Mutating an antibody Fv against acyl carrier protein

The target, acyl carrier protein: MNNILESDVGKRVVAVISKKFNIKEEINGSANFINDFGADSIDVVELIMELEEEFGIEIPAEESEKILTADLAILYIQAHI

The starting Fv: VH: DVQLQESGPSLVKPSQTLSLTCSVTGDVSRLRLFSWIRKFPGNRLEYMGYVNINGGHYYNPSLKSRISITRDTSKNQYYLDLNSVTTEDTATYYCANLHRGYWGQGTLVTVSA VL: DIVLTQSPATLSVTPGNSVSLSCRASQSIGHGVHWYQQKSHESPRLLIKYAFRLESGIPSRFRGRGRGTRFRLSINSVETEDFGMYFCQQRGTVPRTFGGGTKLEIK

Here is the predicted structure of the unmutated complex.
Amino acid sequence: MNNILESDVGKRVVAVISKKFNIKEEINGSANFINDFGADSIDVVELIMELEEEFGIEIPAEESEKILTADLAILYIQAHI
Amino acid sequence: DVQLQESGPSLVKPSQTLSLTCSVTGDVSRLRLFSWIRKFPGNRLEYMGYVNINGGHYYNPSLKSRISITRDTSKNQYYLDLNSVTTEDTATYYCANLHRGYWGQGTLVTVSA
Amino acid sequence: DIVLTQSPATLSVTPGNSVSLSCRASQSIGHGVHWYQQKSHESPRLLIKYAFRLESGIPSRFRGRGRGTRFRLSINSVETEDFGMYFCQQRGTVPRTFGGGTKLEIK
């Protein structure tokens, strides 16, 4: 059973998310940024900006609106790095 | 502070390859993606593409068969090659890190017989 | 490609008055608009990211708003240094595209 959170991309994504939301415990990859971490739409925009900078990629707004979990962020980044 | 500077020929003949260099100086530790943008006469801006420090790239489909964006991270230099130019490629060419909003000063390239 | 339509093409204003510049996208791009200022013989200067985020060092008289397809850049109490070209840029889809610009000039 593959855990994408343990990949190089996954670990870096988790680190960015944990820092943004001040999360000290392990992150469930399917946890929703809005529903489970209390993010508003501005928080999500800021998170996407930090991910773009961390990985040197551009995430179009159309795609970033769909990226509401760590799993989704990791899959997108892996496909576009 | 960070500075980007474009260099290369100011005049290129049709059918030749336009080759430009972006030299980046200053604190580059967080700069991971570099883009090329051009401004045509009449103020129309066109995004050409990017390269990241790992060698990943994106090219605007309007240019895809003619464009190459490459890098030499040991020199902090990023390169634009545009093949088979025509007079319609006359423009001011900019390199940029769009995440941080850093732009070079731009270099005018004229394509003329 | 997403087309950005900026209006008006030229906007004449007396310093001290306020203005609002329009950028309309051909399809929804969420908050995916950036605003740039470009003065003669200078490179573009990023003012606002993601429709509303004022960049560091940009005066608070600049304000962005909008989402979806309609975006505005406001300048309260225009100063002489504000005259120049203003472009919106979308990043809702690839490739990034730019509006045709609004020239802000002294009345």

The site is an acidic, largely helical surface. Target Ile42, Val45 and Met49 form a hydrophobic patch beside Glu46, Glu52, Glu53 and Glu54, and a loop from Gly56 to Pro60, carrying Glu58, leads into Ala61 and Glu62. Binder residues are marked heavy or light and numbered sequentially along each chain, not by an antibody scheme; residues without a chain label are the target's. All structures and mutation effects here come from computer prediction, not experiment.

1. Heavy Arg32 to Ser and light Gly92 to Glu. The arginine forms a salt bridge with Glu54 and lies near Arg12, while the glycine makes backbone hydrogen bonds with Ala61 and Glu62. The variant's predicted affinity decreases sharply, and the model finds no convincing way to dock it. Removing a positive charge and adding a negative one probably suits this acidic surface poorly, though the two effects can't be separated.

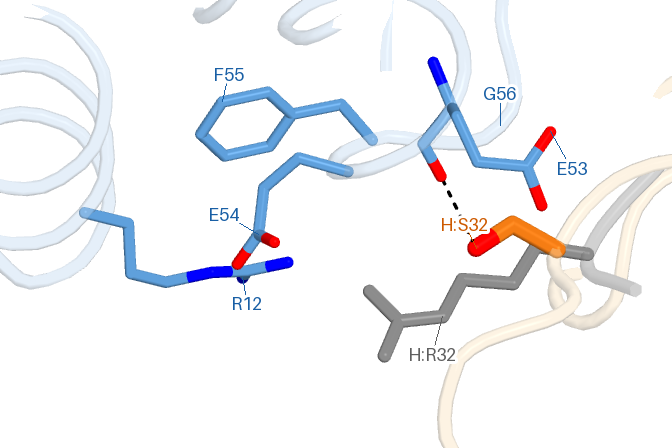
Heavy Arg32 to Ser near Arg12 and Glu54, with the old side chain gray, the new one orange and target residues blue. Each close-up shows one of several predicted models, with close polar atoms joined by dashes; some don't hold up in repeat predictions, and the text doesn't count them.

2. Heavy Asn54 to Tyr and light Arg91 to Lys. The asparagine has no stable contact; the arginine pairs with Glu52 and hydrogen-bonds to the backbone of Ile59 and Ala61. The effect on predicted binding is favorable, and this becomes the running best. The lysine keeps the Glu52 salt bridge, the tyrosine grazes Arg12 and Phe55, and heavy His99 gains a hydrogen bond to Glu58. A better seating of the loops may be responsible, through either mutation or both.

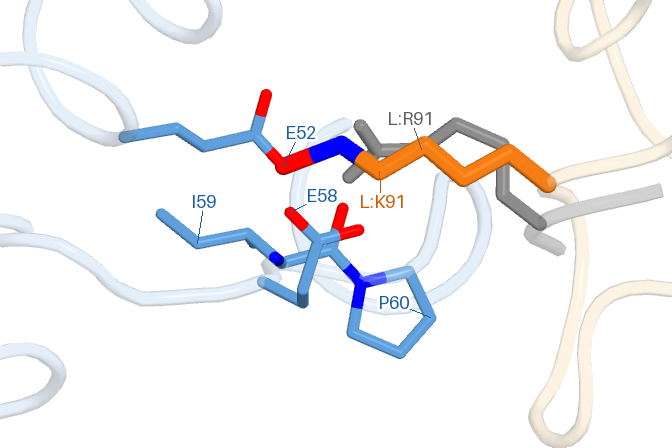
Light Arg91 to Lys, with Glu52, Glu58, Ile59 and Pro60.

3. Heavy His99 to Pro and light His31 to Leu. Heavy His99 rests against Glu52 and Glu53 and hydrogen-bonds to Glu58 and the Ile57 backbone; light His31 just brushes Ser41. This binder is predicted to stick worse than the running best. The proline touches only Glu53, and the leucine skims Val45. Proline cannot donate hydrogen bonds, which plausibly contributes.

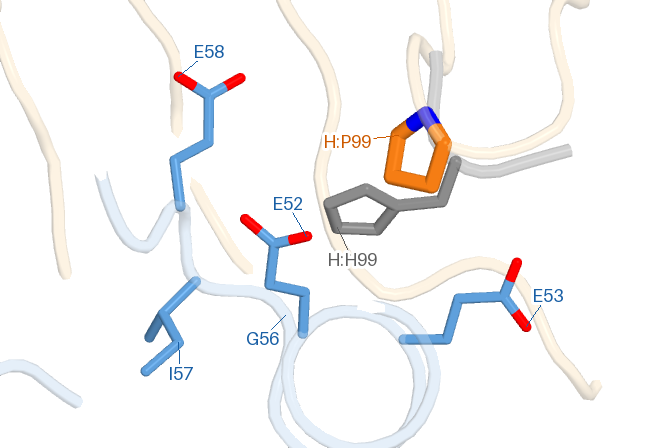
Heavy His99 to Pro, with Glu52, Glu53, Ile57 and Glu58.

4. Light Gly30 to Ala and light Thr93 to Asn. The glycine makes no lasting contact, and the threonine lightly touches Pro60 and Glu62. The pair leaves computed affinity about as is, so the running best stays. The alanine remains clear of the target and the asparagine only grazes Pro60, so little seems to be gained or lost.

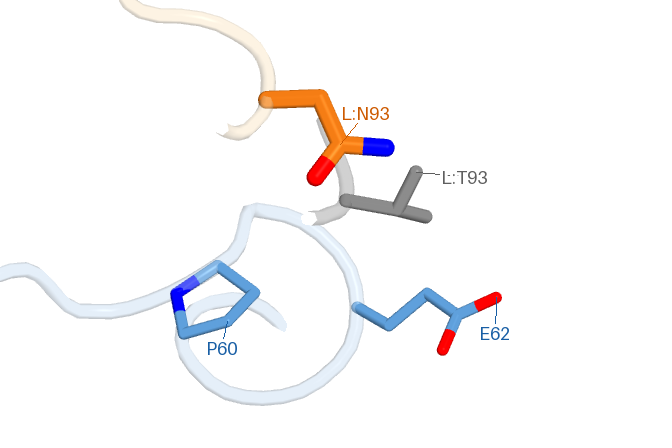
Light Thr93 to Asn, beside Pro60 and Glu62.

5. Light Arg53 to Met. The arginine lies against Glu46 and forms a salt bridge with it. With methionine, the modelled association improves, giving a new running best. The methionine packs against both Glu46 and Met49, and light Thr93 settles onto Glu62. At the edge of the hydrophobic patch, a flexible nonpolar side chain is apparently worth more than the ion pair.

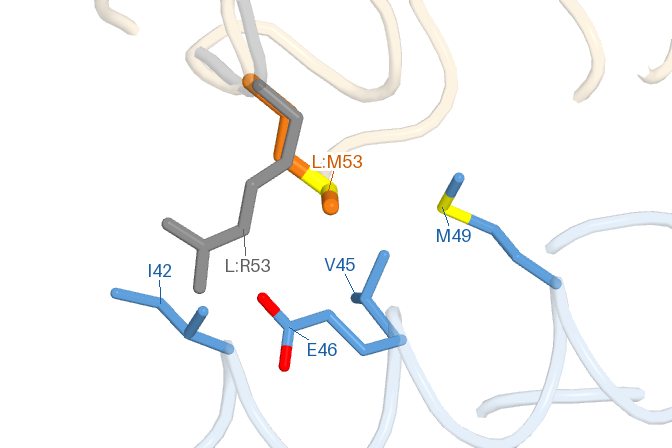
Light Arg53 to Met, with Ile42, Val45, Glu46 and Met49.

6. Light Gly32 to Thr and light Lys49 to Ser. The glycine has only a glancing contact with Ala61, as does the lysine, a framework residue, with Met49. In predicted binding, this falls behind the running best. The threonine packs against Ala61, but the serine reaches nothing, light Met53 leaves Glu46, and heavy Leu33 leaves Glu58. Added bulk may shift the fit, or the lost positive charge may matter.

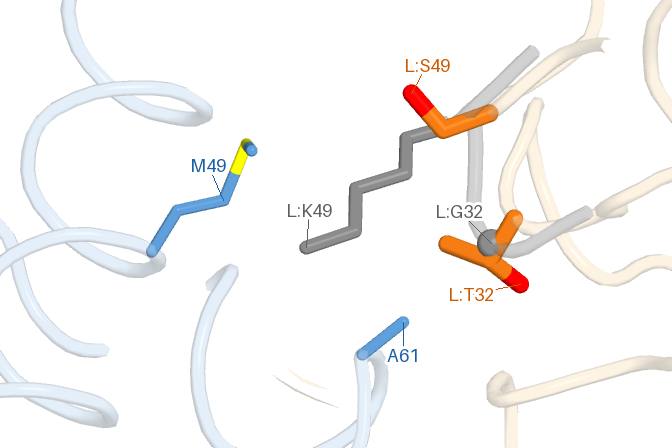
Light Gly32 to Thr and light Lys49 to Ser, with Met49 and Ala61.

7. Light Tyr50 to Lys. The tyrosine sits on Val45 and Met49. The variant's predicted affinity decreases. The lysine touches the same two residues, so the contacts alone don't explain the drop. A broad aromatic ring probably covers this patch better than a thin, charged chain.

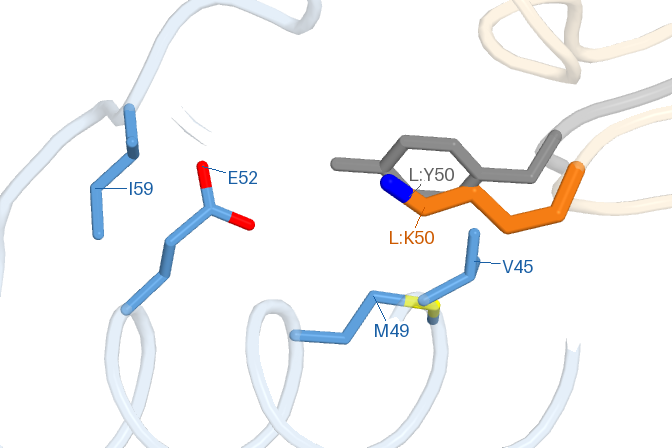
Light Tyr50 to Lys, with Val45, Met49, Glu52 and Ile59.

8. Light Lys91 to Asp. In the running best, the lysine bridges Glu52 and Glu58 and makes a backbone hydrogen bond with Ala61. The effect on computed binding is severely detrimental. The aspartate holds no contact, and heavy His99 loses its hydrogen bonds to Ile57 and Glu58; new ones from heavy Tyr47 to Glu58 and heavy Tyr54 to Arg12 don't compensate. A carboxylate is likely repelled by the glutamates that the lysine paired with.

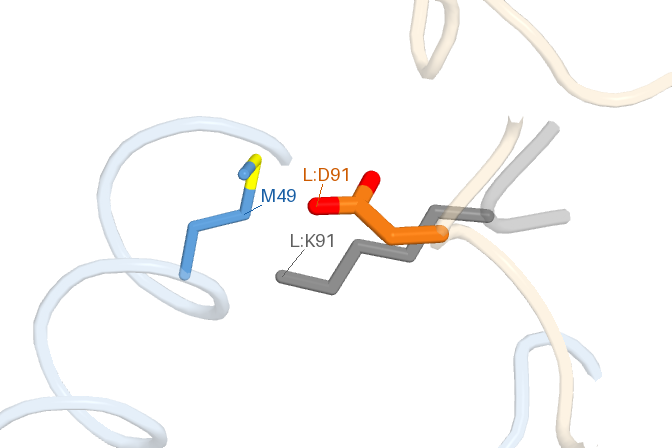
Light Lys91 to Asp, with the earlier binder superposed on the new pose and Met49 drawn.

9. Heavy Asn52 to Asp and heavy His99 to Leu. The asparagine hydrogen-bonds to the Gly56 backbone, and the histidine contacts Glu52, Glu53, Ile57 and Glu58. This binder is expected to stick far worse than the running best, and no reliable complex emerges. Both mutations remove side-chain hydrogen-bond donors and one adds negative charge, so either could be responsible.

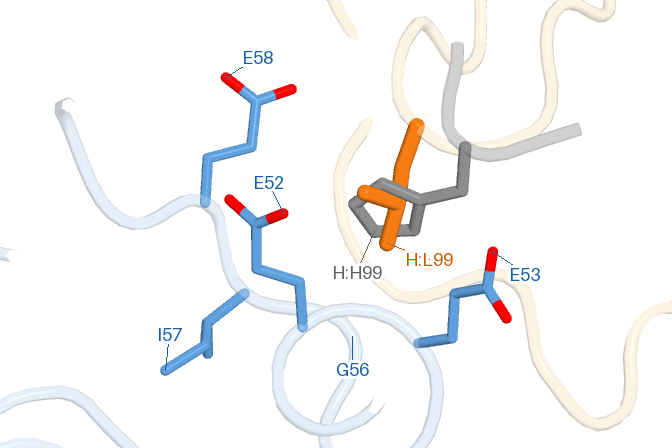
Heavy His99 to Leu, with Glu52, Glu53, Gly56, Ile57 and Glu58.

10. Light Gly92 to Tyr and light Thr93 to Arg. The glycine bonds to Ala61 and Glu62 through its backbone, and the threonine leans on Glu62. Together the mutations improve predicted affinity and become part of the running best. The tyrosine keeps the backbone bonds while packing against both residues, and the arginine forms a salt bridge with Glu62. Extra contact area and complementary charge may both help, though neither is tested alone.

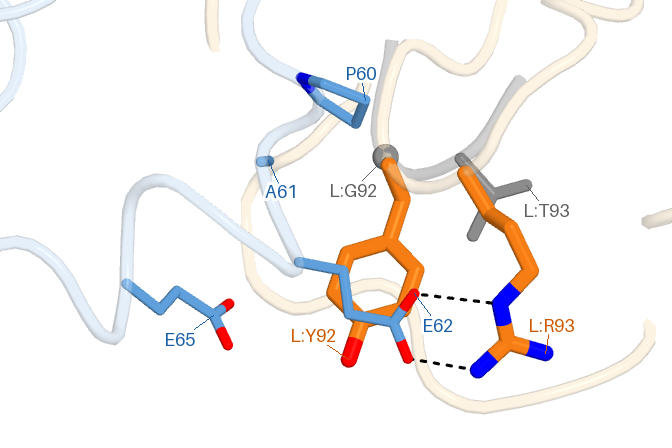
Light Gly92 to Tyr and light Thr93 to Arg, with Pro60, Ala61, Glu62 and Glu65.

11. Heavy Arg32 to Lys and light Val94 to Pro. The arginine pairs with Glu54 and hydrogen-bonds to the backbone of Glu53 and Glu54; the valine grazes Pro60. The modelled association seems to hold, and the running best is unchanged. The lysine, near Arg12, keeps the Glu54 backbone bond but not the salt bridge, and heavy His99 loses its Glu58 bond. The proline packs onto Pro60, perhaps offsetting those losses.

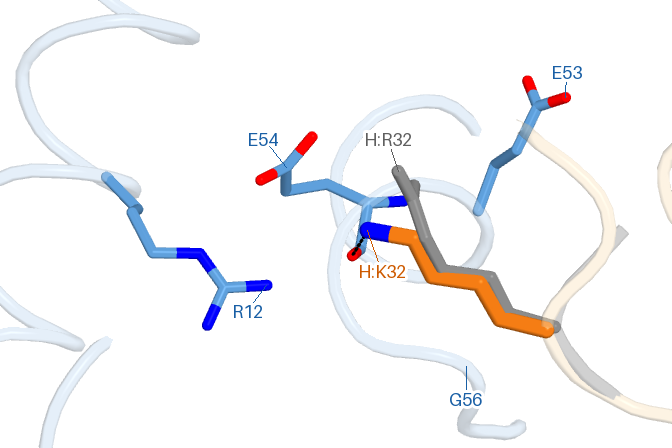
Heavy Arg32 to Lys, with Arg12, Glu53, Glu54 and Gly56.

12. Heavy Leu33 to Phe and light Tyr50 to Arg. The leucine lies along Gly56, Ile57 and Glu58, and the tyrosine covers Val45 and Met49. In predicted binding, this is a long way behind the running best. The phenylalanine keeps the leucine's contacts, but the arginine misses Met49, and heavy Arg32 and His99 each lose a hydrogen bond. As in step 7, a charge on the hydrophobic patch is suspect, though the bulkier phenylalanine may contribute.

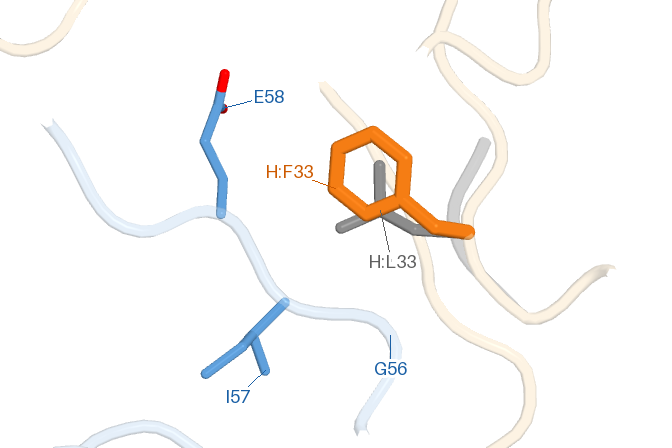
Heavy Leu33 to Phe, along Gly56, Ile57 and Glu58.

13. Heavy Arg30 to Lys and heavy Leu31 to Val. The arginine only skims Glu53, and the leucine has no regular contact. The variant's predicted affinity is roughly maintained, and the mutations are not kept. Neither new residue engages the target, and although light Met53 slips off Met49, these conservative swaps are probably too peripheral to matter much.

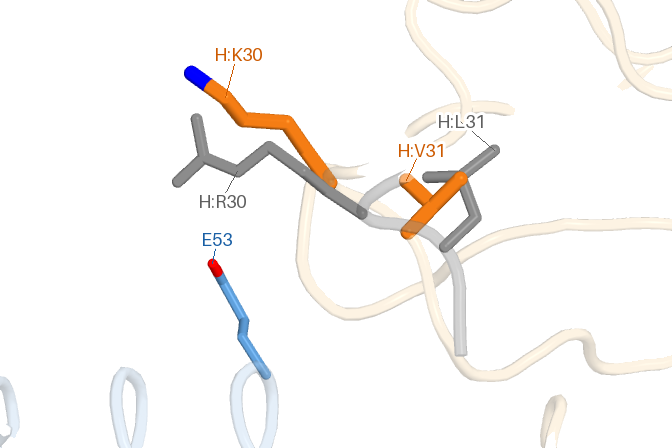
Heavy Arg30 to Lys and heavy Leu31 to Val, with Glu53.

14. Heavy His99 to Leu and light Pro95 to Leu. The histidine packs against Glu52, Glu53 and Gly56 and hydrogen-bonds to Ile57 and Glu58; the proline stays off the target. The effect on modelled binding is strongly detrimental. Heavy Leu99 still touches Glu52 and Gly56 and bonds to Glu58 through its backbone, but loses Glu53 and Ile57, while heavy Arg32 loses its salt bridge. Leucine likely suits this polar spot poorly, though light Leu95, itself making no contact, could also reshape its loop.

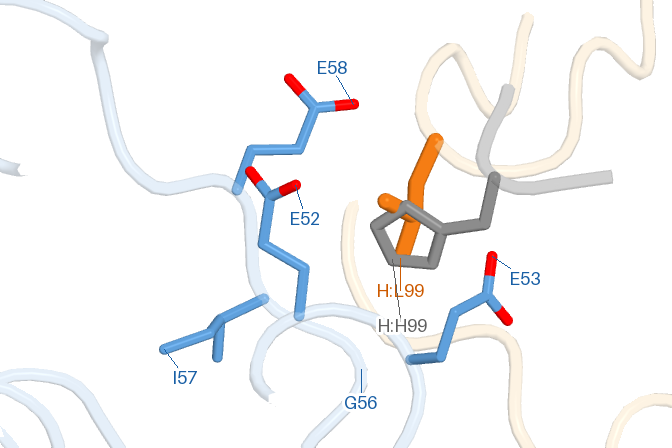
Heavy His99 to Leu, among Glu52, Glu53, Gly56, Ile57 and Glu58.

15. Heavy Gly56 to Asn. The glycine makes no consistent contact. This binder is predicted to stick about as well as the running best, which stands. The asparagine reaches Ile81, the target's last residue, but a contact this far out apparently adds little.

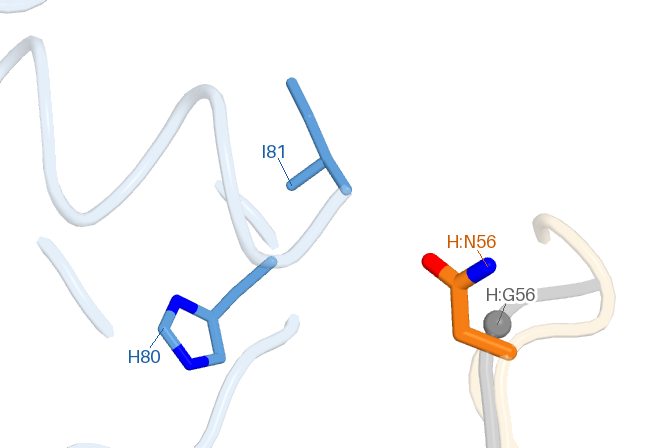
Heavy Gly56 to Asn, near His80 and Ile81.

The best design overall comes from step 10. It carries heavy Asn54 to Tyr and light Arg53 to Met, Arg91 to Lys, Gly92 to Tyr and Thr93 to Arg, and is predicted to bind far better than the start, with a confidently modelled interface.

Its sequence: VH: DVQLQESGPSLVKPSQTLSLTCSVTGDVSRLRLFSWIRKFPGNRLEYMGYVNIYGGHYYNPSLKSRISITRDTSKNQYYLDLNSVTTEDTATYYCANLHRGYWGQGTLVTVSA VL: DIVLTQSPATLSVTPGNSVSLSCRASQSIGHGVHWYQQKSHESPRLLIKYAFMLESGIPSRFRGRGRGTRFRLSINSVETEDFGMYFCQQKYRVPRTFGGGTKLEIK

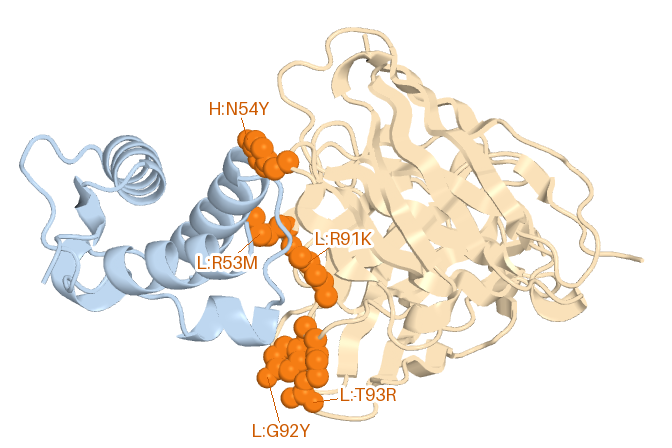
The final complex, target pale blue and binder pale orange, with side chains that differ from the start as orange spheres.

The predictions favor positive charge aimed at particular glutamates: light Lys91 at Glu52, light Arg93 at Glu62, light Arg96 at Glu58, heavy Arg100 at Glu53 and heavy Arg32 at Glu54. Of these, only light 91 is tested on its own. Over the Ile42, Val45 and Met49 patch they favor uncharged aromatic or nonpolar side chains, as in light Tyr50, Phe52 and Met53, even at the cost of the Glu46 salt bridge.

Along the target's loop, the best model uses heavy Leu33 and Tyr50 for packing and heavy Asn52 and His99 for hydrogen bonds, while light Tyr92 covers Ala61 and Glu62. Every variant replacing heavy His99 fares worse, though each carries a second mutation. The predictions argue against an acid at light 91 and a positive charge at light 50, and less directly against acids at light 92 or heavy 52. The swaps tried at the rim (light 30 and heavy 30, 31 and 56) make little predicted difference.